# An antibody Fv against a GNAT acetyltransferase

A loop glutamate marked the binding site on this GNAT-family acetyltransferase from Eubacteriales.

Target sequence: MTAEHTIRKMKAEDLDVVMEIWLDTNMRAHNFISQSYWEDNVQSVRDMISKAEVYVWEEDIGGAIRGFIGLCGNDVGGIFVSSTAQSAGIGSALMAHVKKIRQSLTLTVYEKNKRAVRFYEHERFRIKSETVDENTKEKEFIMVWKAQGQTD

Starting Fv: VH: QVQLVQSGAEVKKPGASVKVSCKASGYTFTNYILNWMRQAPGQGLEWMGWIFTEDGLTTYADKFQGRVTFTLDTSISTAYMELSRLRSDDTAVYYCARWEEDEDTGKKTMIWGQGTLVTVSS VL: DVVMTQSPLSLPVTLGQPASISCRSSQSLRRGFLPRGLHWYLQKPGQSPQLLIYEVSNRASGVPDRFSGSGSGTDFTLKISRVEAEDVGVYYCMQNLEVPYTFGQGTKLEIK

All structures and changes in binding came from computation, not measurement. Numbering is sequential along each chain; H: and L: mark the antibody's heavy and light chains, and unprefixed residues are the target's.

At the start, that glutamate, Glu134, lay against H:Ile33 and H:Trp99, while L:Phe33 and L:Leu34 of CDR-L1 covered a largely hydrophobic patch.

## The acidic stretch around Glu134

With tryptophan in place of L:Arg36, the first mutant scored level with the starting design, which remained the incumbent, or best so far. The arginine had formed salt bridges with Asp133 and Glu140, whereas tryptophan found no lasting partner. The contacts did not explain this tolerance.

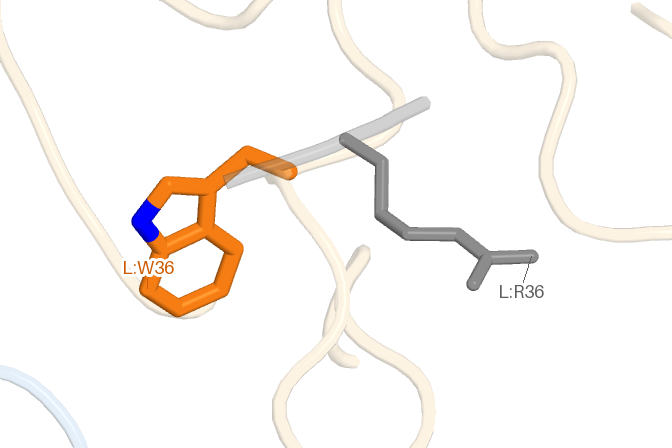
Tryptophan (orange) in place of L:Arg36 (gray), with the old binder overlaid on the new pose and no target residue (blue in other close-ups) near enough to draw. Dashes in these pictures mark polar contacts in a single prediction; some don't hold up in repeat predictions, and the text doesn't count them.

Methionine in place of H:Leu57, with lysine in place of H:Met110, was predicted to bind better, and both edits were kept. Methionine retained the contact with Glu130 and added Thr131. Lysine formed a salt bridge with Glu134 from a previously unengaged position. Either wider packing or charge pairing could have helped.

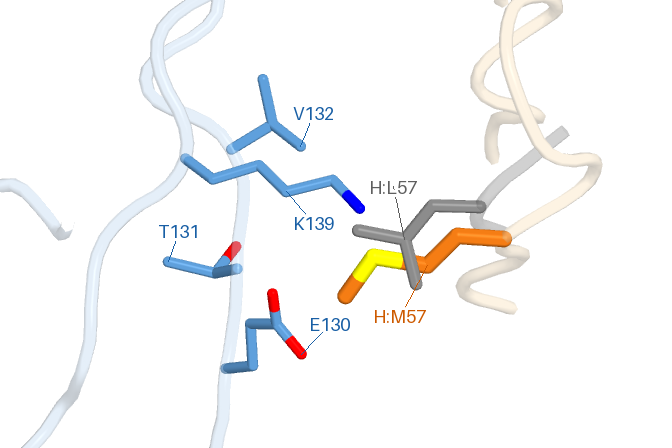
Methionine in place of H:Leu57, with Glu130, Thr131, Val132 and Lys139.

## The rim at Met48 and Asp75

Methionine in place of L:Arg30 left predicted affinity about the same and was not adopted. Arginine had lain against Met48 and Cys72 and paired with Asp75; methionine kept only Met48. That salt bridge therefore seemed dispensable.

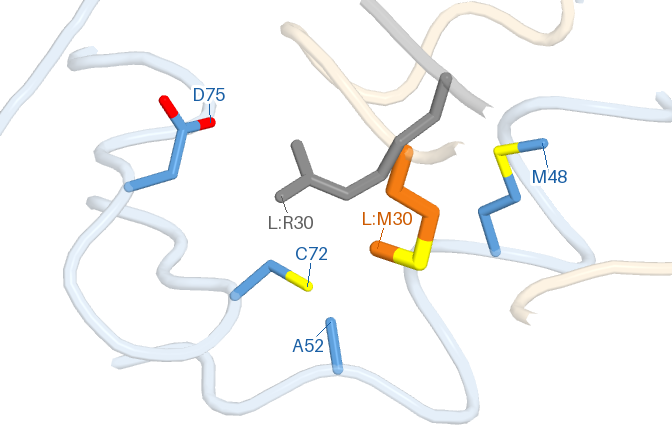
Methionine in place of L:Arg30, with Met48, Ala52, Cys72 and Asp75.

## Asp133, Glu134 and Asn135

A mutant with aspartate in place of H:Glu103 and serine in place of L:Asn96 scored below the incumbent. Neither acid at H:103 engaged the target steadily. The asparagine had hydrogen-bonded to Glu134, which the shorter serine hardly reached, making serine the likelier cause, though it was not tested alone.

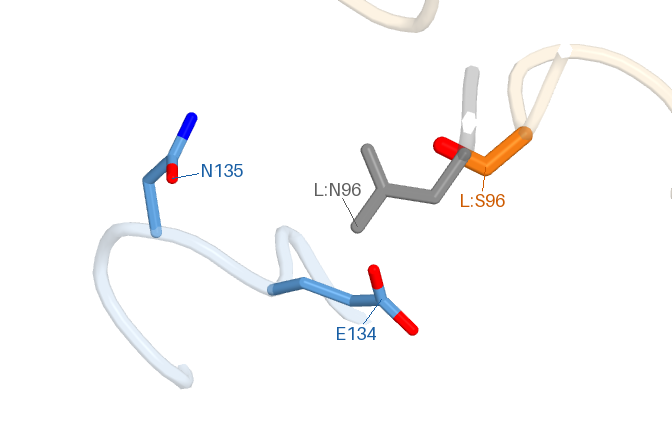
Serine in place of L:Asn96, with Glu134 and Asn135.

Threonine in place of H:Ile33, together with histidine in place of L:Asn96, was expected to reduce affinity. Threonine stayed against Val132 but exchanged packing on Glu134 for a hydrogen bond, while histidine made the opposite exchange. The glutamate may have preferred its original arrangement of polar and nonpolar neighbours, although contacts also shifted elsewhere.

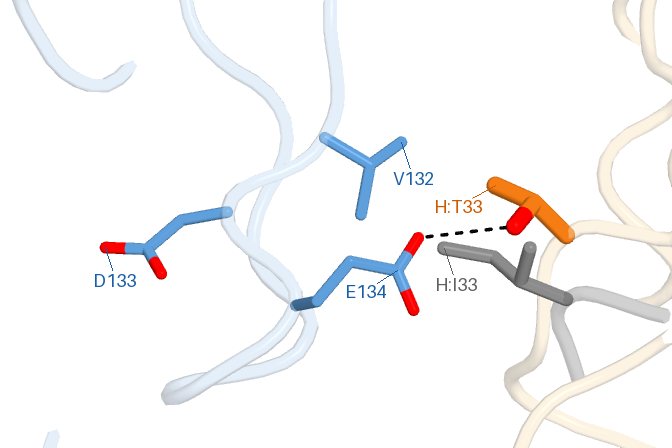
Threonine in place of H:Ile33, with Val132, Asp133 and Glu134.

With glutamate in place of L:Arg31 and asparagine in place of L:Arg36, the Fv was predicted to bind far worse. In the incumbent, L:Arg31 had paired with Asp133 and Glu140, and L:Arg36 had paired with Asp133 and hydrogen-bonded to Tyr37. The mutant could not be placed reliably, so its contacts were unknown. Removing positive charges and adding a negative one plausibly set the loop against this acidic surface.

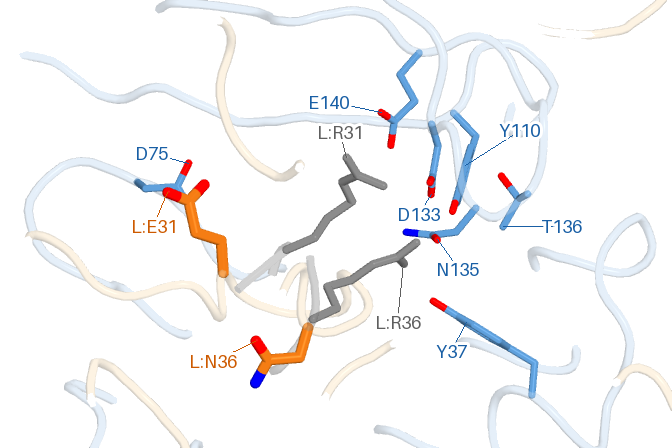
Glutamate in place of L:Arg31 and asparagine in place of L:Arg36, overlaid on the incumbent's pose, with target residues including Tyr37, Asp133 and Glu140.

Proline in place of H:Lys108, combined with serine in place of L:Asn96, scored far below the incumbent. The lysine's hydrogen bond to the Asn135 backbone vanished, and serine again only grazed Glu134. The drop exceeded that of the earlier serine mutant, suggesting an added cost from proline, which cannot donate a hydrogen bond and constrains the backbone.

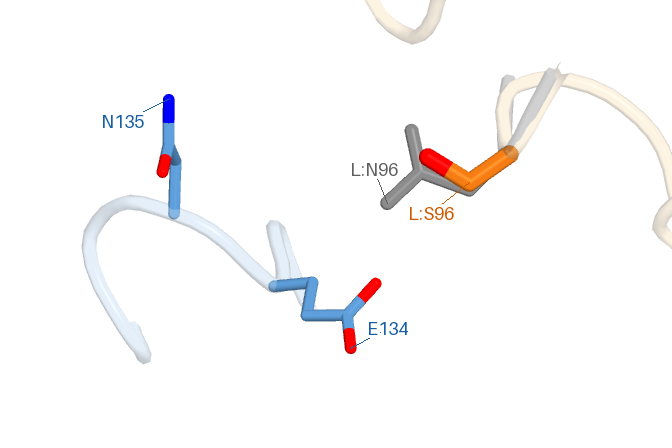
Serine in place of L:Asn96, shown beside Glu134 and Asn135.

## The helix at Ser44

Threonine in place of L:Pro35 made no clear difference to predicted binding, so the incumbent stood. Proline had rested on Ser44 and Met48, while threonine merely brushed Met48. New light-chain hydrogen bonds to Tyr110 and Asn135 may have offset this loss and the heavy chain's reduced packing along Glu130 to Val132.

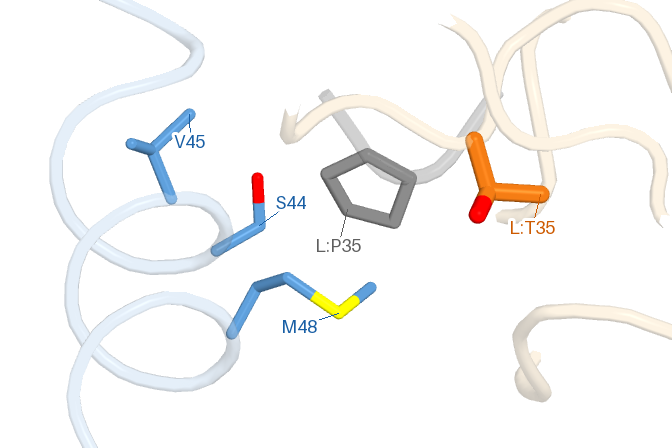
Threonine in place of L:Pro35, with Ser44, Val45 and Met48.

## The strand from Lys137 to Lys139

Lysine in place of H:Asn31, with methionine in place of H:Trp99, was expected to enhance affinity, and this mutant became the incumbent. Where asparagine had scarcely reached Lys137, the longer lysine lay against it and formed a salt bridge with Glu138, despite the like charge of Lys112 nearby. Methionine preserved tryptophan's packing on Glu134 without its hydrogen bond. The new salt bridge was a plausible source of the gain, but the edits were not separated.

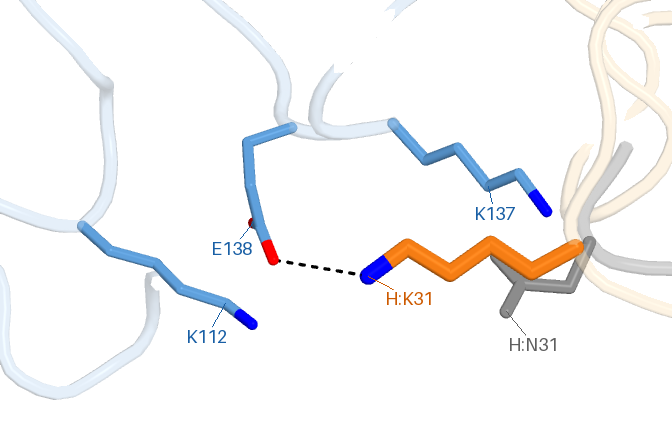
Lysine in place of H:Asn31, with Lys112, Lys137 and Glu138.

A mutant carrying tyrosine in place of both H:Phe52 and H:Lys108 was predicted to bind worse. H:Tyr52 kept the contacts with Val132 and Lys139 and added a hydrogen bond to the Lys137 backbone. H:Tyr108 met Asn135 much as lysine had. Apart from a lost hydrogen bond between L:Arg31 and Thr108, the contacts offered little explanation.

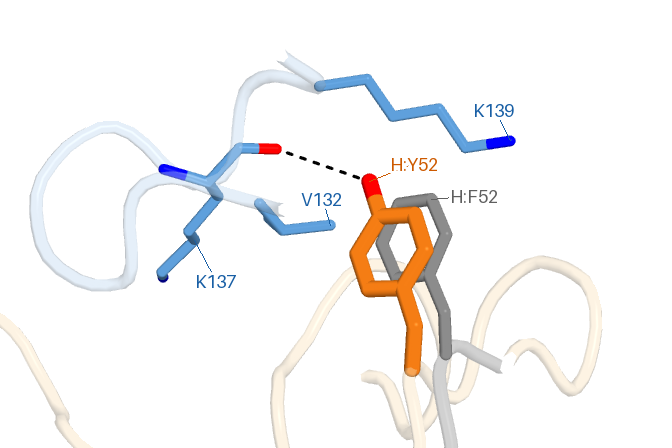
Tyrosine in place of H:Phe52, with Val132, Lys137 and Lys139.

On its own, tyrosine in place of H:Phe52 scored about level with the incumbent and was not retained. The ring packed as before, and the bond to the Lys137 backbone brought no evident benefit. This implicated H:Tyr108 in the preceding loss, perhaps because it removed a positive charge near the acidic stretch.

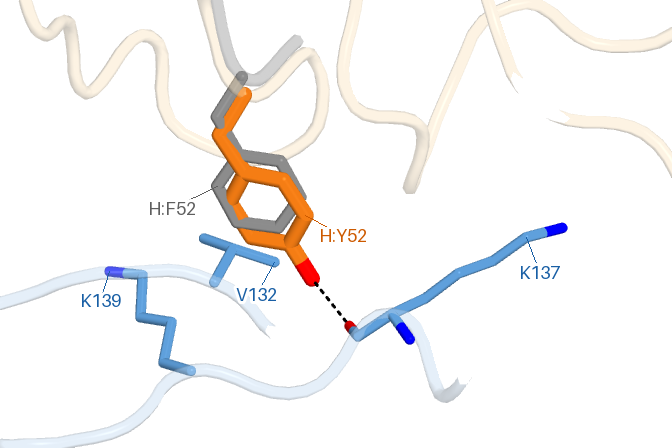
Tyrosine in place of H:Phe52, shown beside Val132, Lys137 and Lys139.

## The hydrophobic patch and its borders

Methionine in place of L:Phe33, with asparagine in place of L:Pro35, was expected to reduce affinity sharply. The phenyl ring had covered Val45, Ile49, Gly70, Cys72, Gly77 and Phe80; methionine lost Val45 and Cys72 and picked up Met48. Asparagine gave up proline's contact with Ser44. Because L:35 had tolerated threonine, suspicion fell on the loss of the flat ring, a shape suited to lying over glycines, although asparagine could have contributed.

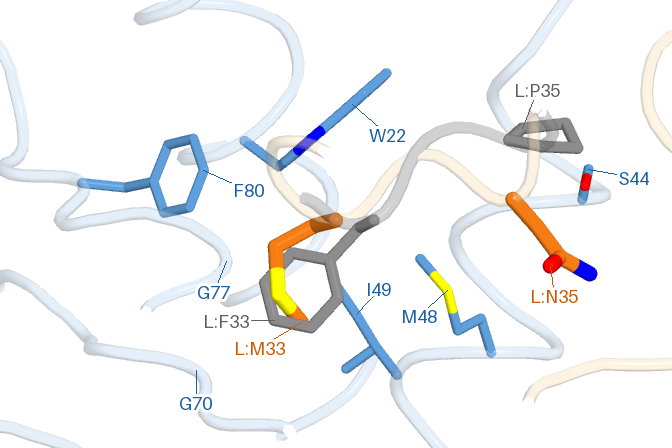
Methionine in place of L:Phe33 and asparagine in place of L:Pro35, with target residues including Ser44, Met48, Ile49, Gly70, Gly77 and Phe80.

Glycine in place of H:Met99, with glutamine in place of L:Gly32, scored far below the incumbent. Removing the methionine side chain ended its packing on Glu134. Glutamine bonded to the Thr108 backbone, but the glycine's backbone hydrogen bond to Asp75 was lost. Next door, L:Phe33 left Val45 for Ala52 and L:Leu34 lost Tyr37. A gap beside Glu134, a displaced CDR-L1 or both could have been responsible.

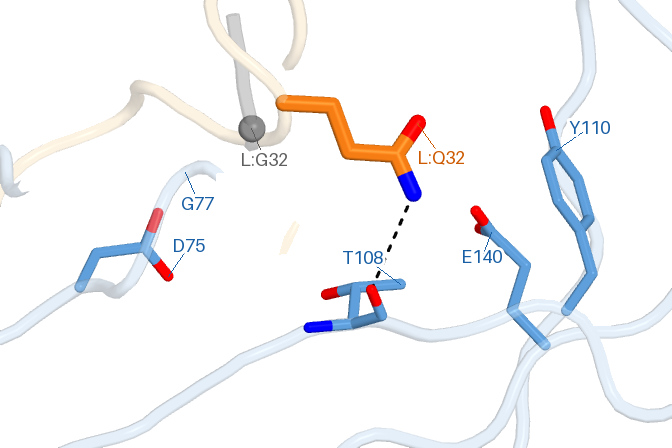
Glutamine in place of L:Gly32, with Asp75, Gly77, Thr108, Tyr110 and Glu140.

Lysine in place of L:Asn58 was predicted to bind better and was kept. Asparagine had made no lasting contact, whereas the longer lysine reached from CDR-L2 to hydrogen-bond with Asn41. H:Lys108 also gained a hydrogen bond to Asn135. The added reach probably helped, as may the positive charge.

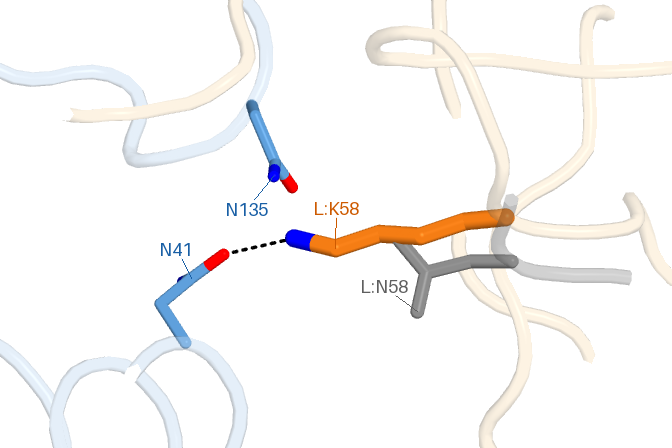
Lysine in place of L:Asn58, with Asn41 and Asn135.

## The whole interface

The best design carried H:Lys31, H:Met57, H:Met99, H:Lys110 and L:Lys58, and was predicted to bind far better than the start, with a confidently modelled interface.

Final Fv: VH: QVQLVQSGAEVKKPGASVKVSCKASGYTFTKYILNWMRQAPGQGLEWMGWIFTEDGMTTYADKFQGRVTFTLDTSISTAYMELSRLRSDDTAVYYCARMEEDEDTGKKTKIWGQGTLVTVSS VL: DVVMTQSPLSLPVTLGQPASISCRSSQSLRRGFLPRGLHWYLQKPGQSPQLLIYEVSKRASGVPDRFSGSGSGTDFTLKISRVEAEDVGVYYCMQNLEVPYTFGQGTKLEIK

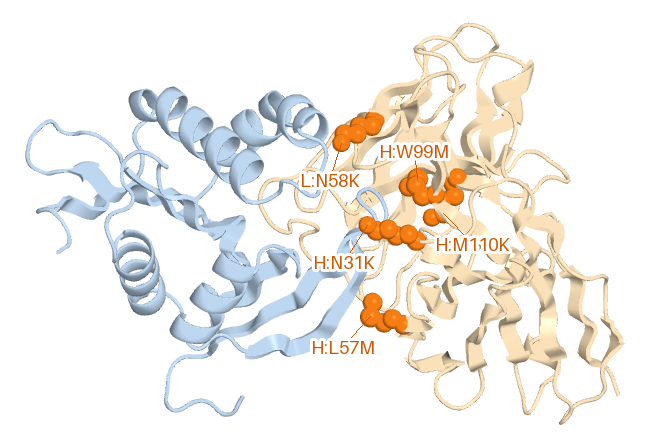
The final complex, with the target pale blue, the binder pale orange and side chains that differ from the start as orange spheres.

At the hydrophobic patch, the predictions favored aromatic L:Phe33, flanked by small L:Gly32 and nonpolar L:Leu34. Around Glu134, they favored packing from H:Ile33 and H:Met99, an amide at L:96 and a positive charge at H:110. Lysines also suited H:31, H:108 and L:58, facing Glu138, Asn135 and Asn41, while H:52 accepted either phenylalanine or tyrosine.

L:Arg30, L:Pro35 and L:Arg36 each tolerated a lone replacement. The changes to avoid, all inferred from paired edits, were turning the basic CDR-L1 pair acidic and neutral, removing the L:Phe33 ring, enlarging L:Gly32, replacing H:Lys108 and withdrawing side chains from Glu134.